# An antibody Fv against a DUF3343 domain-containing protein

The target is a DUF3343 domain-containing protein from an Oscillospiraceae bacterium.

Target sequence: MKYYIAVFSSITFANRIKKKLENSPGYITLMHTPMQLSEKGCSYSLRFKEDKLNSVIETAKMMNIKIVSIYTEDNNKYIKIQ

Starting Fv, numbered sequentially along each chain: VH: DVQLQESGPSLVKPSQTLSLTCSVTGDSITSGIQSWIRKFPGNRLEYMGFVFYRDIAHYNPSLKSRISITRDTSKNQYYLDLNSVTTEDTATYYCANNGGYYWGQGTLVTVSA VL: DIVLTQSPATLSVTPGNSVSLSCRASQSVGRLLHWYQQKSHESPRLLIKYASLRASGIPSRFSGSGSGTDFTLSINSVETEDFGMYFCQQLLSSNYTFGGGTKLEIK

The two are predicted to dock like this:
């Protein structure tokens, strides 16, 4: 199973998206961005299964929230896709 | 396993409304994006639009005055209504979800007098 | 809104040879581009996600590259089962437009 990480500039932005999409508990996890993905060490991310990615992107657009970057995650290996 | 199945009429008269149903099994449609796509004779694909969370919908601008995409999460179904059809709306109609990960088998709809 | 131009429109190839299919976007889409295969009488099949990530179950002879406006689908050592239509789709704009397609046919 593949997961995606969407990086945001603030916890407020990440949490707004999470709350809009919370139809199923535990589907979207709010967390600190993993250190290897953060140049500043103080960014916030949502982690979710791959079937949620388009919903996260469309919710961000609707709320005018910028997604800083998007990565795939597989066993702590990350590939940037945006 | 996720399956999508289109249903509805195969023949529609000009000026009528084309109404199709997509029935989804194996996954819930509540948090996903539910799309309609059509393929014209000549193998051209057209993205028609989607519906998702809280019934928010987005439509192809070329169809915006005639199209409605809705859903019923209690039945795990979503719907296409295309008003005022012409023979140029003859196509194979597909439902798809999650950015094209799963597609229905498609249903040919012919618009003819 | 975002126009995807695929070239060539038709590509004839002898099985065993390799090919590249082009998709060019009218504005940058980042890496938000998918590739699909559609054989006669079948539904489209997702091949490549987000420019370069193979979808589950897709053979390694398929690969994708590019970002921004220029994207390539490569098929190494084409097999007879690979003939059919290939489409790109952008996912940046909420009108998720498709390219016009490339028909891959036997030479």
């Amino acid at each position: 199973m593949k997961y995606y990480i969407a990086v945001f500039s603030s916890i407020t932005f990440a949490n707004r998206i999470k709350k809009k999409l919370e139809n199923s508990p535990g589907y979207i996890t709010l967390m600190h961005t993993p250190m290897q993905l953060s140049e500043k060490g103080c960014s916030y991310s949502l982690r979710f299964k791959e079937d949620k990615l388009n919903s996260v992107i469309e919710t961000a657009k609707m709320m005018n929230i910028k997604i800083v970057s998007i990565y795939t995650e597989d066993n702590n290996k990350y590939i940037k896709i945006q | 396993d996720v399956q999508l199945q289109e249903s509805g009429p195969s023949l529609v008269k000009p000026s009528q409304t084309l109404s199709l149903t997509c029935s989804v099994t194996g996954d819930s449609i509540t948090s996903g994006i539910q799309s309609w796509i059509r393929k014209f004779p000549g193998n051209r694909l057209e993205y028609m639009g989607f519906v998702f969370y809280r019934d928010i919908a987005h439509y192809n601008p070329s169809l915006k005055s005639r199209i409605s995409i809705t859903r019923d999460t209690s039945k795990n179904q979503y719907y296409l209504d295309l008003n005022s059809v012409t023979t140029e709306d003859t196509a194979t109609y597909y439902c798809a979800n999650n950015g094209g990960y799963y597609w229905g088998q498609g249903t040919l709809v012919t618009v003819s007098a | 809104d975002i126009v995807l131009t695929q070239s060539p429109a038709t590509l004839s190839v002898t099985p065993g040879n390799s090919v590249s299919l082009s998709c060019r976007a009218s504005q940058s889409v980042g890496r938000l581009l998918h590739w699909y295969q559609q054989k006669s009488h079948e539904s489209p099949r997702l091949l490549i996600k987000y420019a370069s990530l193979r979808a589950s179950g897709i053979p390694s002879r398929f690969s994708g590259s590019g970002s921004g406006t220029d994207f390539t689908l490569s098929i190494n050592s084409v097999e007879t089962e690979d003939f059919g239509m290939y489409f790109c789709q952008q996912l940046l704009s909420s009108n998720y437009t498709f390219g016009g397609g490339t028909k891959l046919e036997i030479k």

Every structure and effect here is predicted, and none rests on a binding measurement.

## The CDR3 loops and their neighbours

VH N98, in CDR-H3, rests against target D51. What impact does N to D at position 98 have on binding strength?

Predicted strength is essentially unaffected, so the starting design remains the template, the running best on which each round builds. D98 leaves D51, lies against target N54 and hydrogen-bonds to target S55, apparently an even trade.

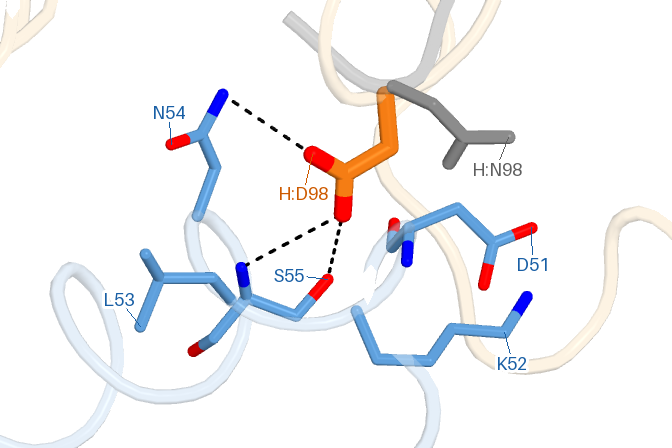
VH N to D at position 98 near target D51, N54 and S55, with the old side chain gray, the new one orange and target residues blue. Here and below, any dashes link polar atoms that lie close in one sampled model; the text follows the consensus of the predictions, so the two can differ.

VL L32 (CDR-L1) touches target Q82, while VL Y96 (CDR-L3) lies against target E58 and hydrogen-bonds to it. With L to N at position 32 and Y to A at position 96, would you call the binder stronger or weaker?

Far weaker, by prediction, and the template stays. No reliable pose emerges. Removing the tyrosine's ring and hydroxyl is a plausible cause, but the changes are not tested separately.

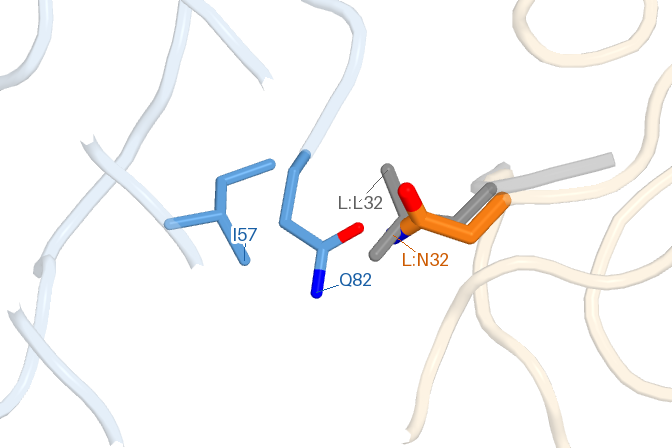
VL L to N at position 32, overlaid on the earlier pose, with target I57 and Q82.

VH I33 (CDR-H1) contacts target N54 and E58, and VH N98 meets target D51. Do I to T at position 33 and N to Y at position 98 tend to improve or spoil binding?

They improve predicted binding, and this becomes the template. T33 hydrogen-bonds to N54 and Y98 lies against D51. VH S31 loses its hydrogen bonds, but VH D27 escapes the like charge of D51. Threonine probably suits the polar N54, though neither change can claim the gain alone.

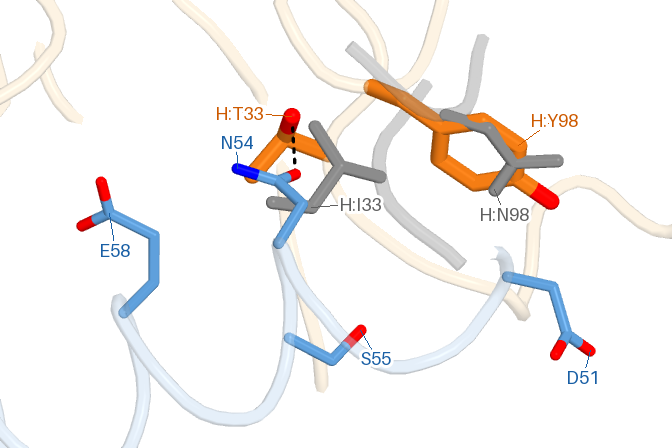
VH I to T at position 33 and N to Y at position 98, with target D51, N54, S55 and E58.

VL S94, in CDR-L3, hydrogen-bonds to target E58. In which direction does S to N at position 94 push binding?

Sharply downward in the prediction, so serine stays. The complex has no dependable pose. Asparagine can also donate hydrogen bonds, which suggests that serine's small size or geometry matters here.

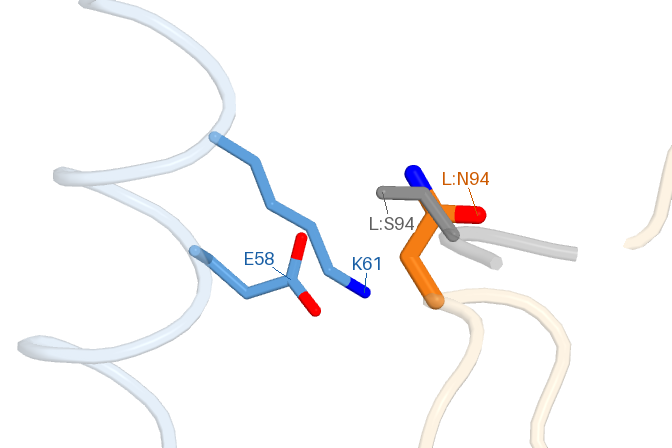
VL S to N at position 94, with target E58 and K61.

VH T33 bonds to target N54, and VL S94 to target E58. Do T to E at VH position 33 and S to D at VL position 94 make the binder stick better?

No, predicted binding is much worse, and both are dropped. The binder cannot be placed with confidence. Two new acids near E58 may be repelled, though the loss of serine could be enough, as in the previous round.

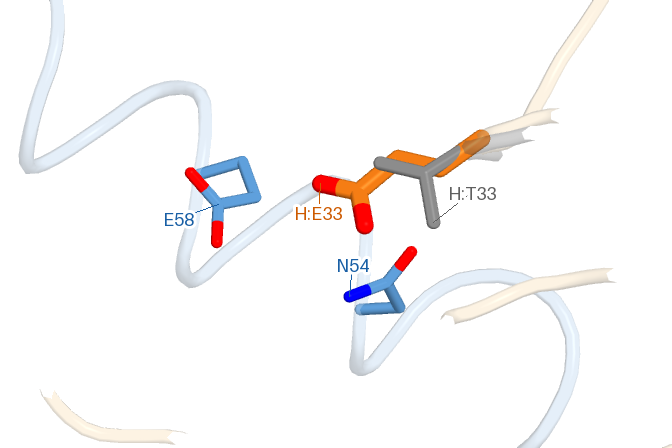
VH T to E at position 33, overlaid on the earlier pose, with target N54 and E58.

## The CDR2 loops and nearby positions

In CDR-H2, VH F50 leans on target E58 and VH Y53 on target K20. Do F to H at position 50 and Y to E at position 53 make the association less stable?

Yes, the modelled association is less stable, and the template stands. E53 gains a salt bridge to target K52 and hydrogen bonds to target S24 and S55. However, H50 only grazes E58, and VL Y96 stops packing there. The new polar bonds may not repay the lost aromatic contact.

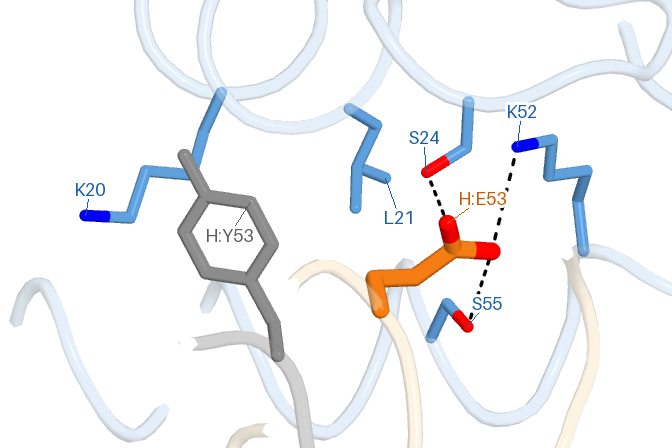
VH Y to E at position 53, with target K20, L21, S24, K52 and S55.

VH Y98 touches target D51, and VL Y50 (CDR-L2) covers target L53 and I81. How do Y to V at VH position 98 and Y to S at VL position 50 affect binding strength?

Predicted strength falls steeply, and neither is kept. V98 shifts to target N54. S50 hydrogen-bonds to target Y4 and still touches I81, but leaves L53. Uncovering that hydrophobic residue probably costs something, although two rings disappear at once.

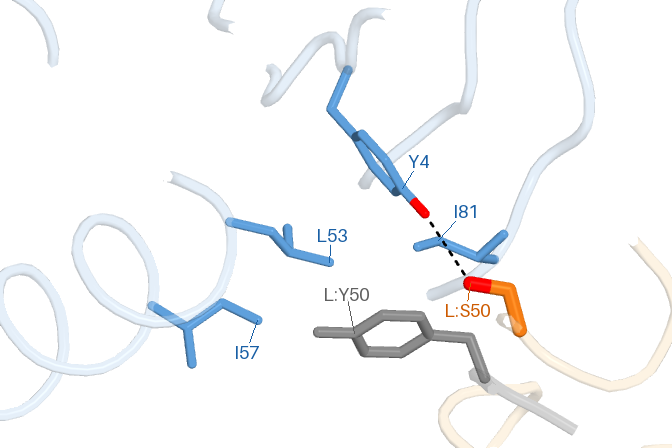
VL Y to S at position 50, with target Y4, L53, I57 and I81.

VL K49, a framework residue, forms a salt bridge with target E50. Would K to R at position 49 give a stronger or weaker binder?

Weaker, as computed, so the template is unchanged. R49 hydrogen-bonds to target Y4, but loses the bridge and sits near target K2. Repulsion between those positive charges may explain the decline.

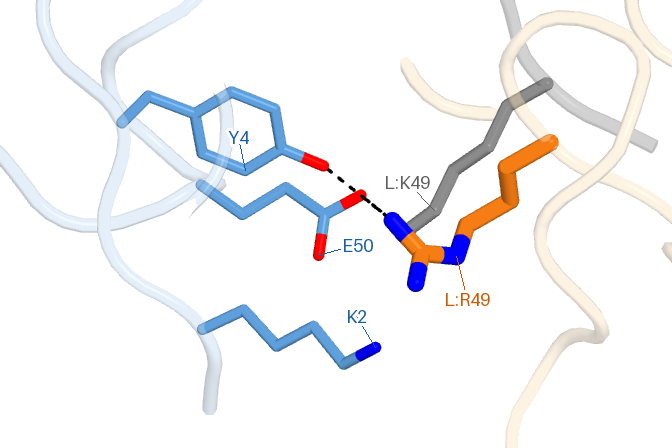
VL K to R at position 49, with target K2, Y4 and E50.

VH G32 (CDR-H1) just brushes target N54 and S55, while VL R31 (CDR-L1) touches target I81 and hydrogen-bonds to Q82. Do G to N at VH position 32 and R to Q at VL position 31 improve or spoil binding?

They tend to spoil it in the prediction and are discarded. N32 scarcely reaches target D51, and Q31 bonds to the backbone of target K80 and I81. Elsewhere, VH Y98 slips from D51 to N54 and VL Y96 stops packing on target E58, perhaps outweighing the new bonds.

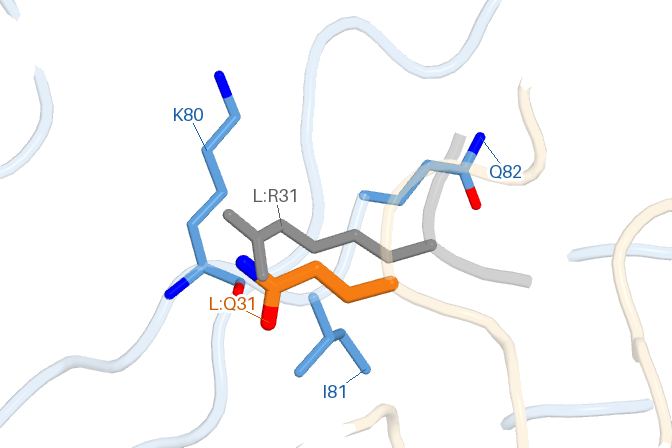
VL R to Q at position 31, with target K80, I81 and Q82.

## Along the target helix from E50 to M62

VH F50 and VL Y96 both press on target E58, and Y96 hydrogen-bonds to it and to target N54. Which way do F to Y at VH position 50 and Y to R at VL position 96 push binding?

Far downward, by prediction, and the template holds. No trustworthy pose is found. Arginine could pair with E58, but charge may be no substitute for the ring. The added VH hydroxyl could also be responsible.

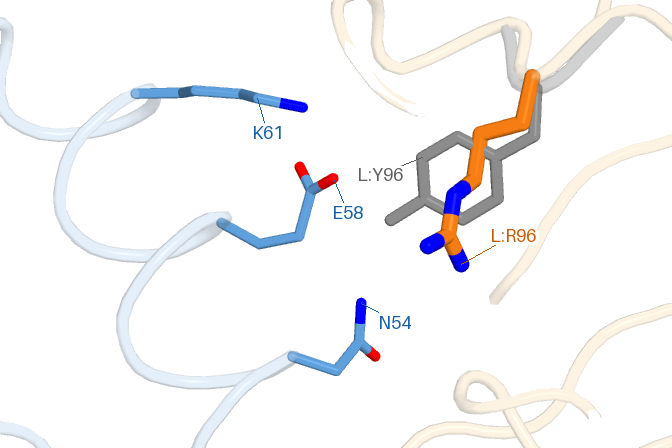
VL Y to R at position 96, overlaid on the earlier pose, with target N54, E58 and K61.

VL K49 still holds its salt bridge to target E50. Does K to M at position 49 make the binder stick better?

Yes, predicted binding improves, giving a new template. M49 rests against E50 and the pose shifts. VH D27 gains a salt bridge to target K52, while VH S31 and Y53 hydrogen-bond to target N23 and K20 respectively. Taken with the arginine result, this suggests that an uncharged side chain fits better near target K2 and Y4.

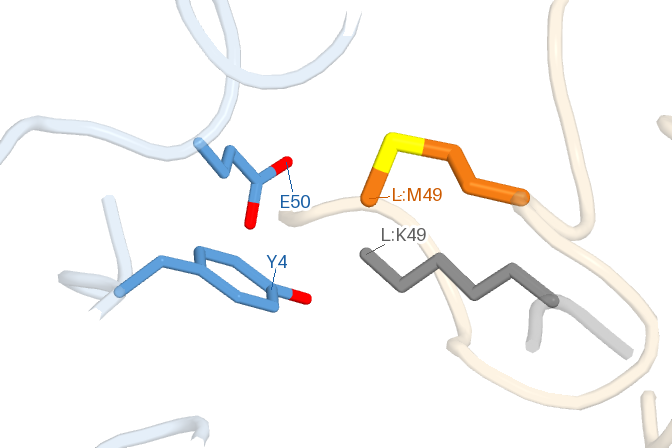
VL K to M at position 49, with target Y4 and E50.

VH Y102 (CDR-H3) lies against target D51 and hydrogen-bonds to it, whereas VL L92 (CDR-L3) hardly meets target K61. Do Y to K at VH position 102 and L to V at VL position 92 make the association less stable?

Yes, it is predicted to be much less stable, and both are rejected. V92 bonds to K61 through its backbone, but K102 finds no lasting contact. The pose moves, and VH G99 loses its bond to target N54. The tyrosine may have been bracing CDR-H3 against the helix.

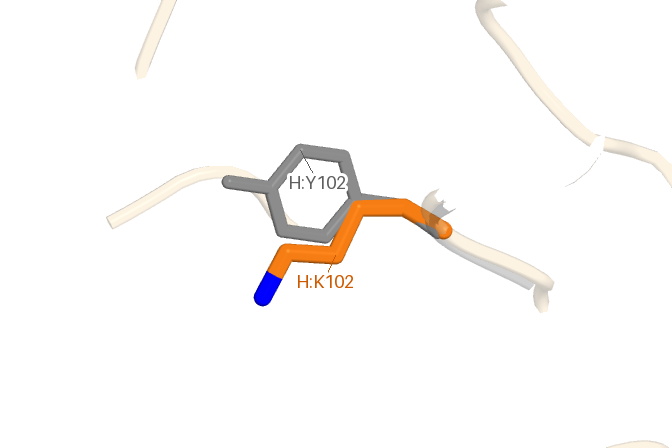
VH Y to K at position 102, with the old binder overlaid on the new pose and no target residue near enough to draw.

VL Y50 now covers target L53 and I57. What impact does Y to K at position 50 have on binding strength?

Predicted strength drops greatly, so tyrosine stays. No convincing pose remains. As the serine round also suggests, this hydrophobic patch seems to need a broad ring over it.

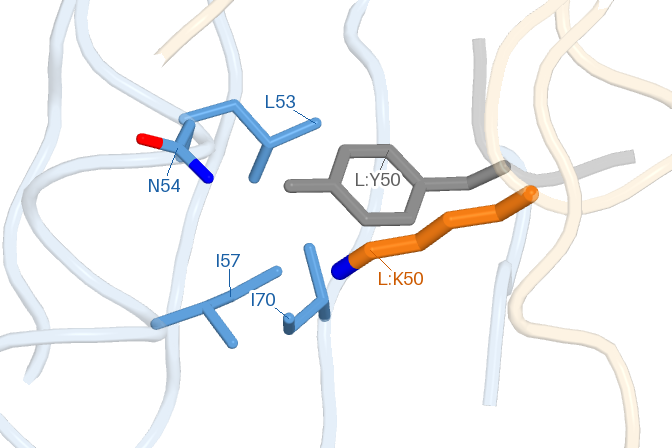
VL Y to K at position 50, overlaid on the earlier pose, with target L53, N54, I57 and I70.

## The flanks of the interface

VH I56 (CDR-H2) has no consistent target contact, and VL L53 (CDR-L2) touches target Y4 and I81. With I to Y at VH position 56 and L to I at VL position 53, is the binder stronger or weaker?

Neither: the prediction is comparable, and the template is retained. Y56 reaches target M62, while I53 keeps I81 but loses Y4. The gains and losses may cancel.

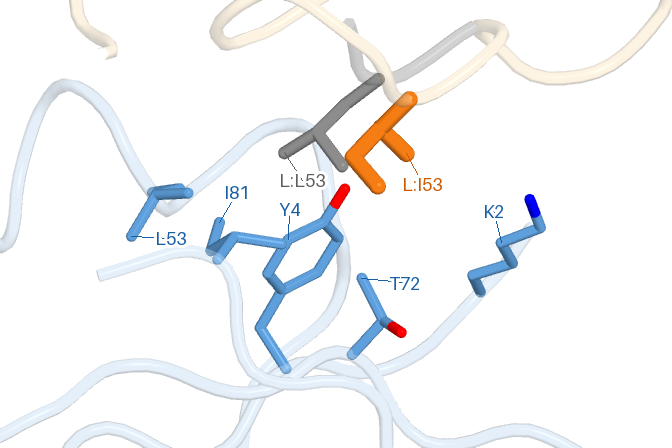
VL L to I at position 53, with target K2, Y4, L53, T72 and I81.

VH Y53 hydrogen-bonds to target K20 and touches target M62, while VL A55 (CDR-L2) skims target E50. Do Y to L at VH position 53 and A to P at VL position 55 improve or spoil binding?

They improve predicted binding, and both join the template. L53 nestles against target T59 and M62, P55 still only skims E50, and VL M49 moves onto target Y4. Leucine may suit the nonpolar M62 and proline may stiffen its loop, but their contributions are not separated.

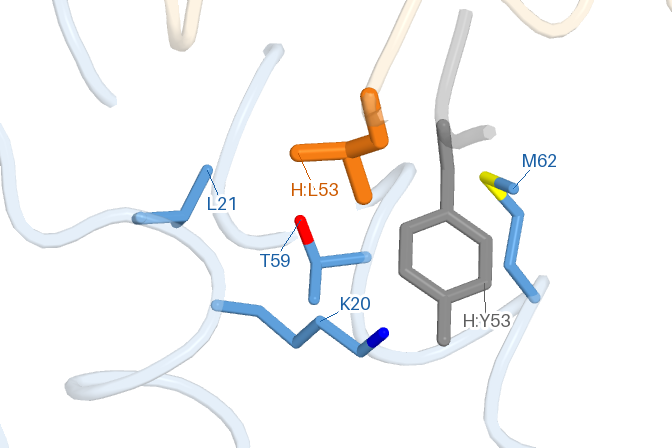
VH Y to L at position 53, with target K20, L21, T59 and M62.

## The whole interface

This last template is the best design, with a confidently modelled interface and far better predicted binding than the start. It carries VH T33, L53 and Y98, and VL M49 and P55.

Final sequence: VH: DVQLQESGPSLVKPSQTLSLTCSVTGDSITSGTQSWIRKFPGNRLEYMGFVFLRDIAHYNPSLKSRISITRDTSKNQYYLDLNSVTTEDTATYYCANYGGYYWGQGTLVTVSA VL: DIVLTQSPATLSVTPGNSVSLSCRASQSVGRLLHWYQQKSHESPRLLIMYASLRPSGIPSRFSGSGSGTDFTLSINSVETEDFGMYFCQQLLSSNYTFGGGTKLEIK

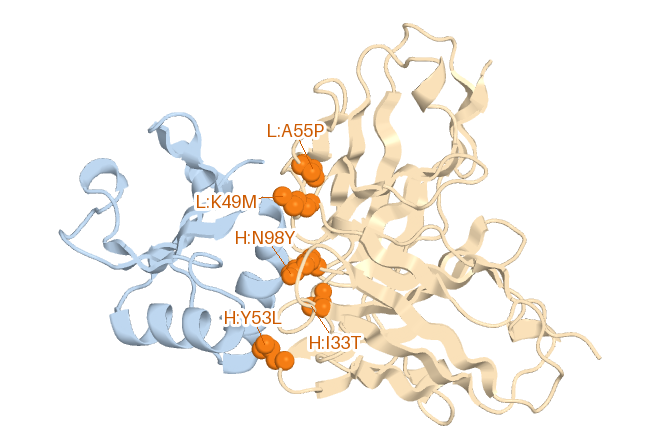
The final complex, with the target pale blue, the binder pale orange and side chains that differ from the start as orange spheres.

The predictions favor gripping the target's E50 to M62 helix with tyrosines: VL Y50 over target L53 and I57, VL Y96 at N54 and E58, and VH Y98, Y101 and Y102 around E50 to S55. They also favor small hydroxyl side chains at VH 33 and VL 94, and nonpolar ones on the flanks, with VL M49 against target Y4 and VH L53 against target T59 and M62. Several of these preferences rest on paired changes.

They disfavor a positive charge at VL 49 or 50, larger residues at VL 94, and trading the helix-facing rings for small or charged side chains, even when a salt bridge looks available.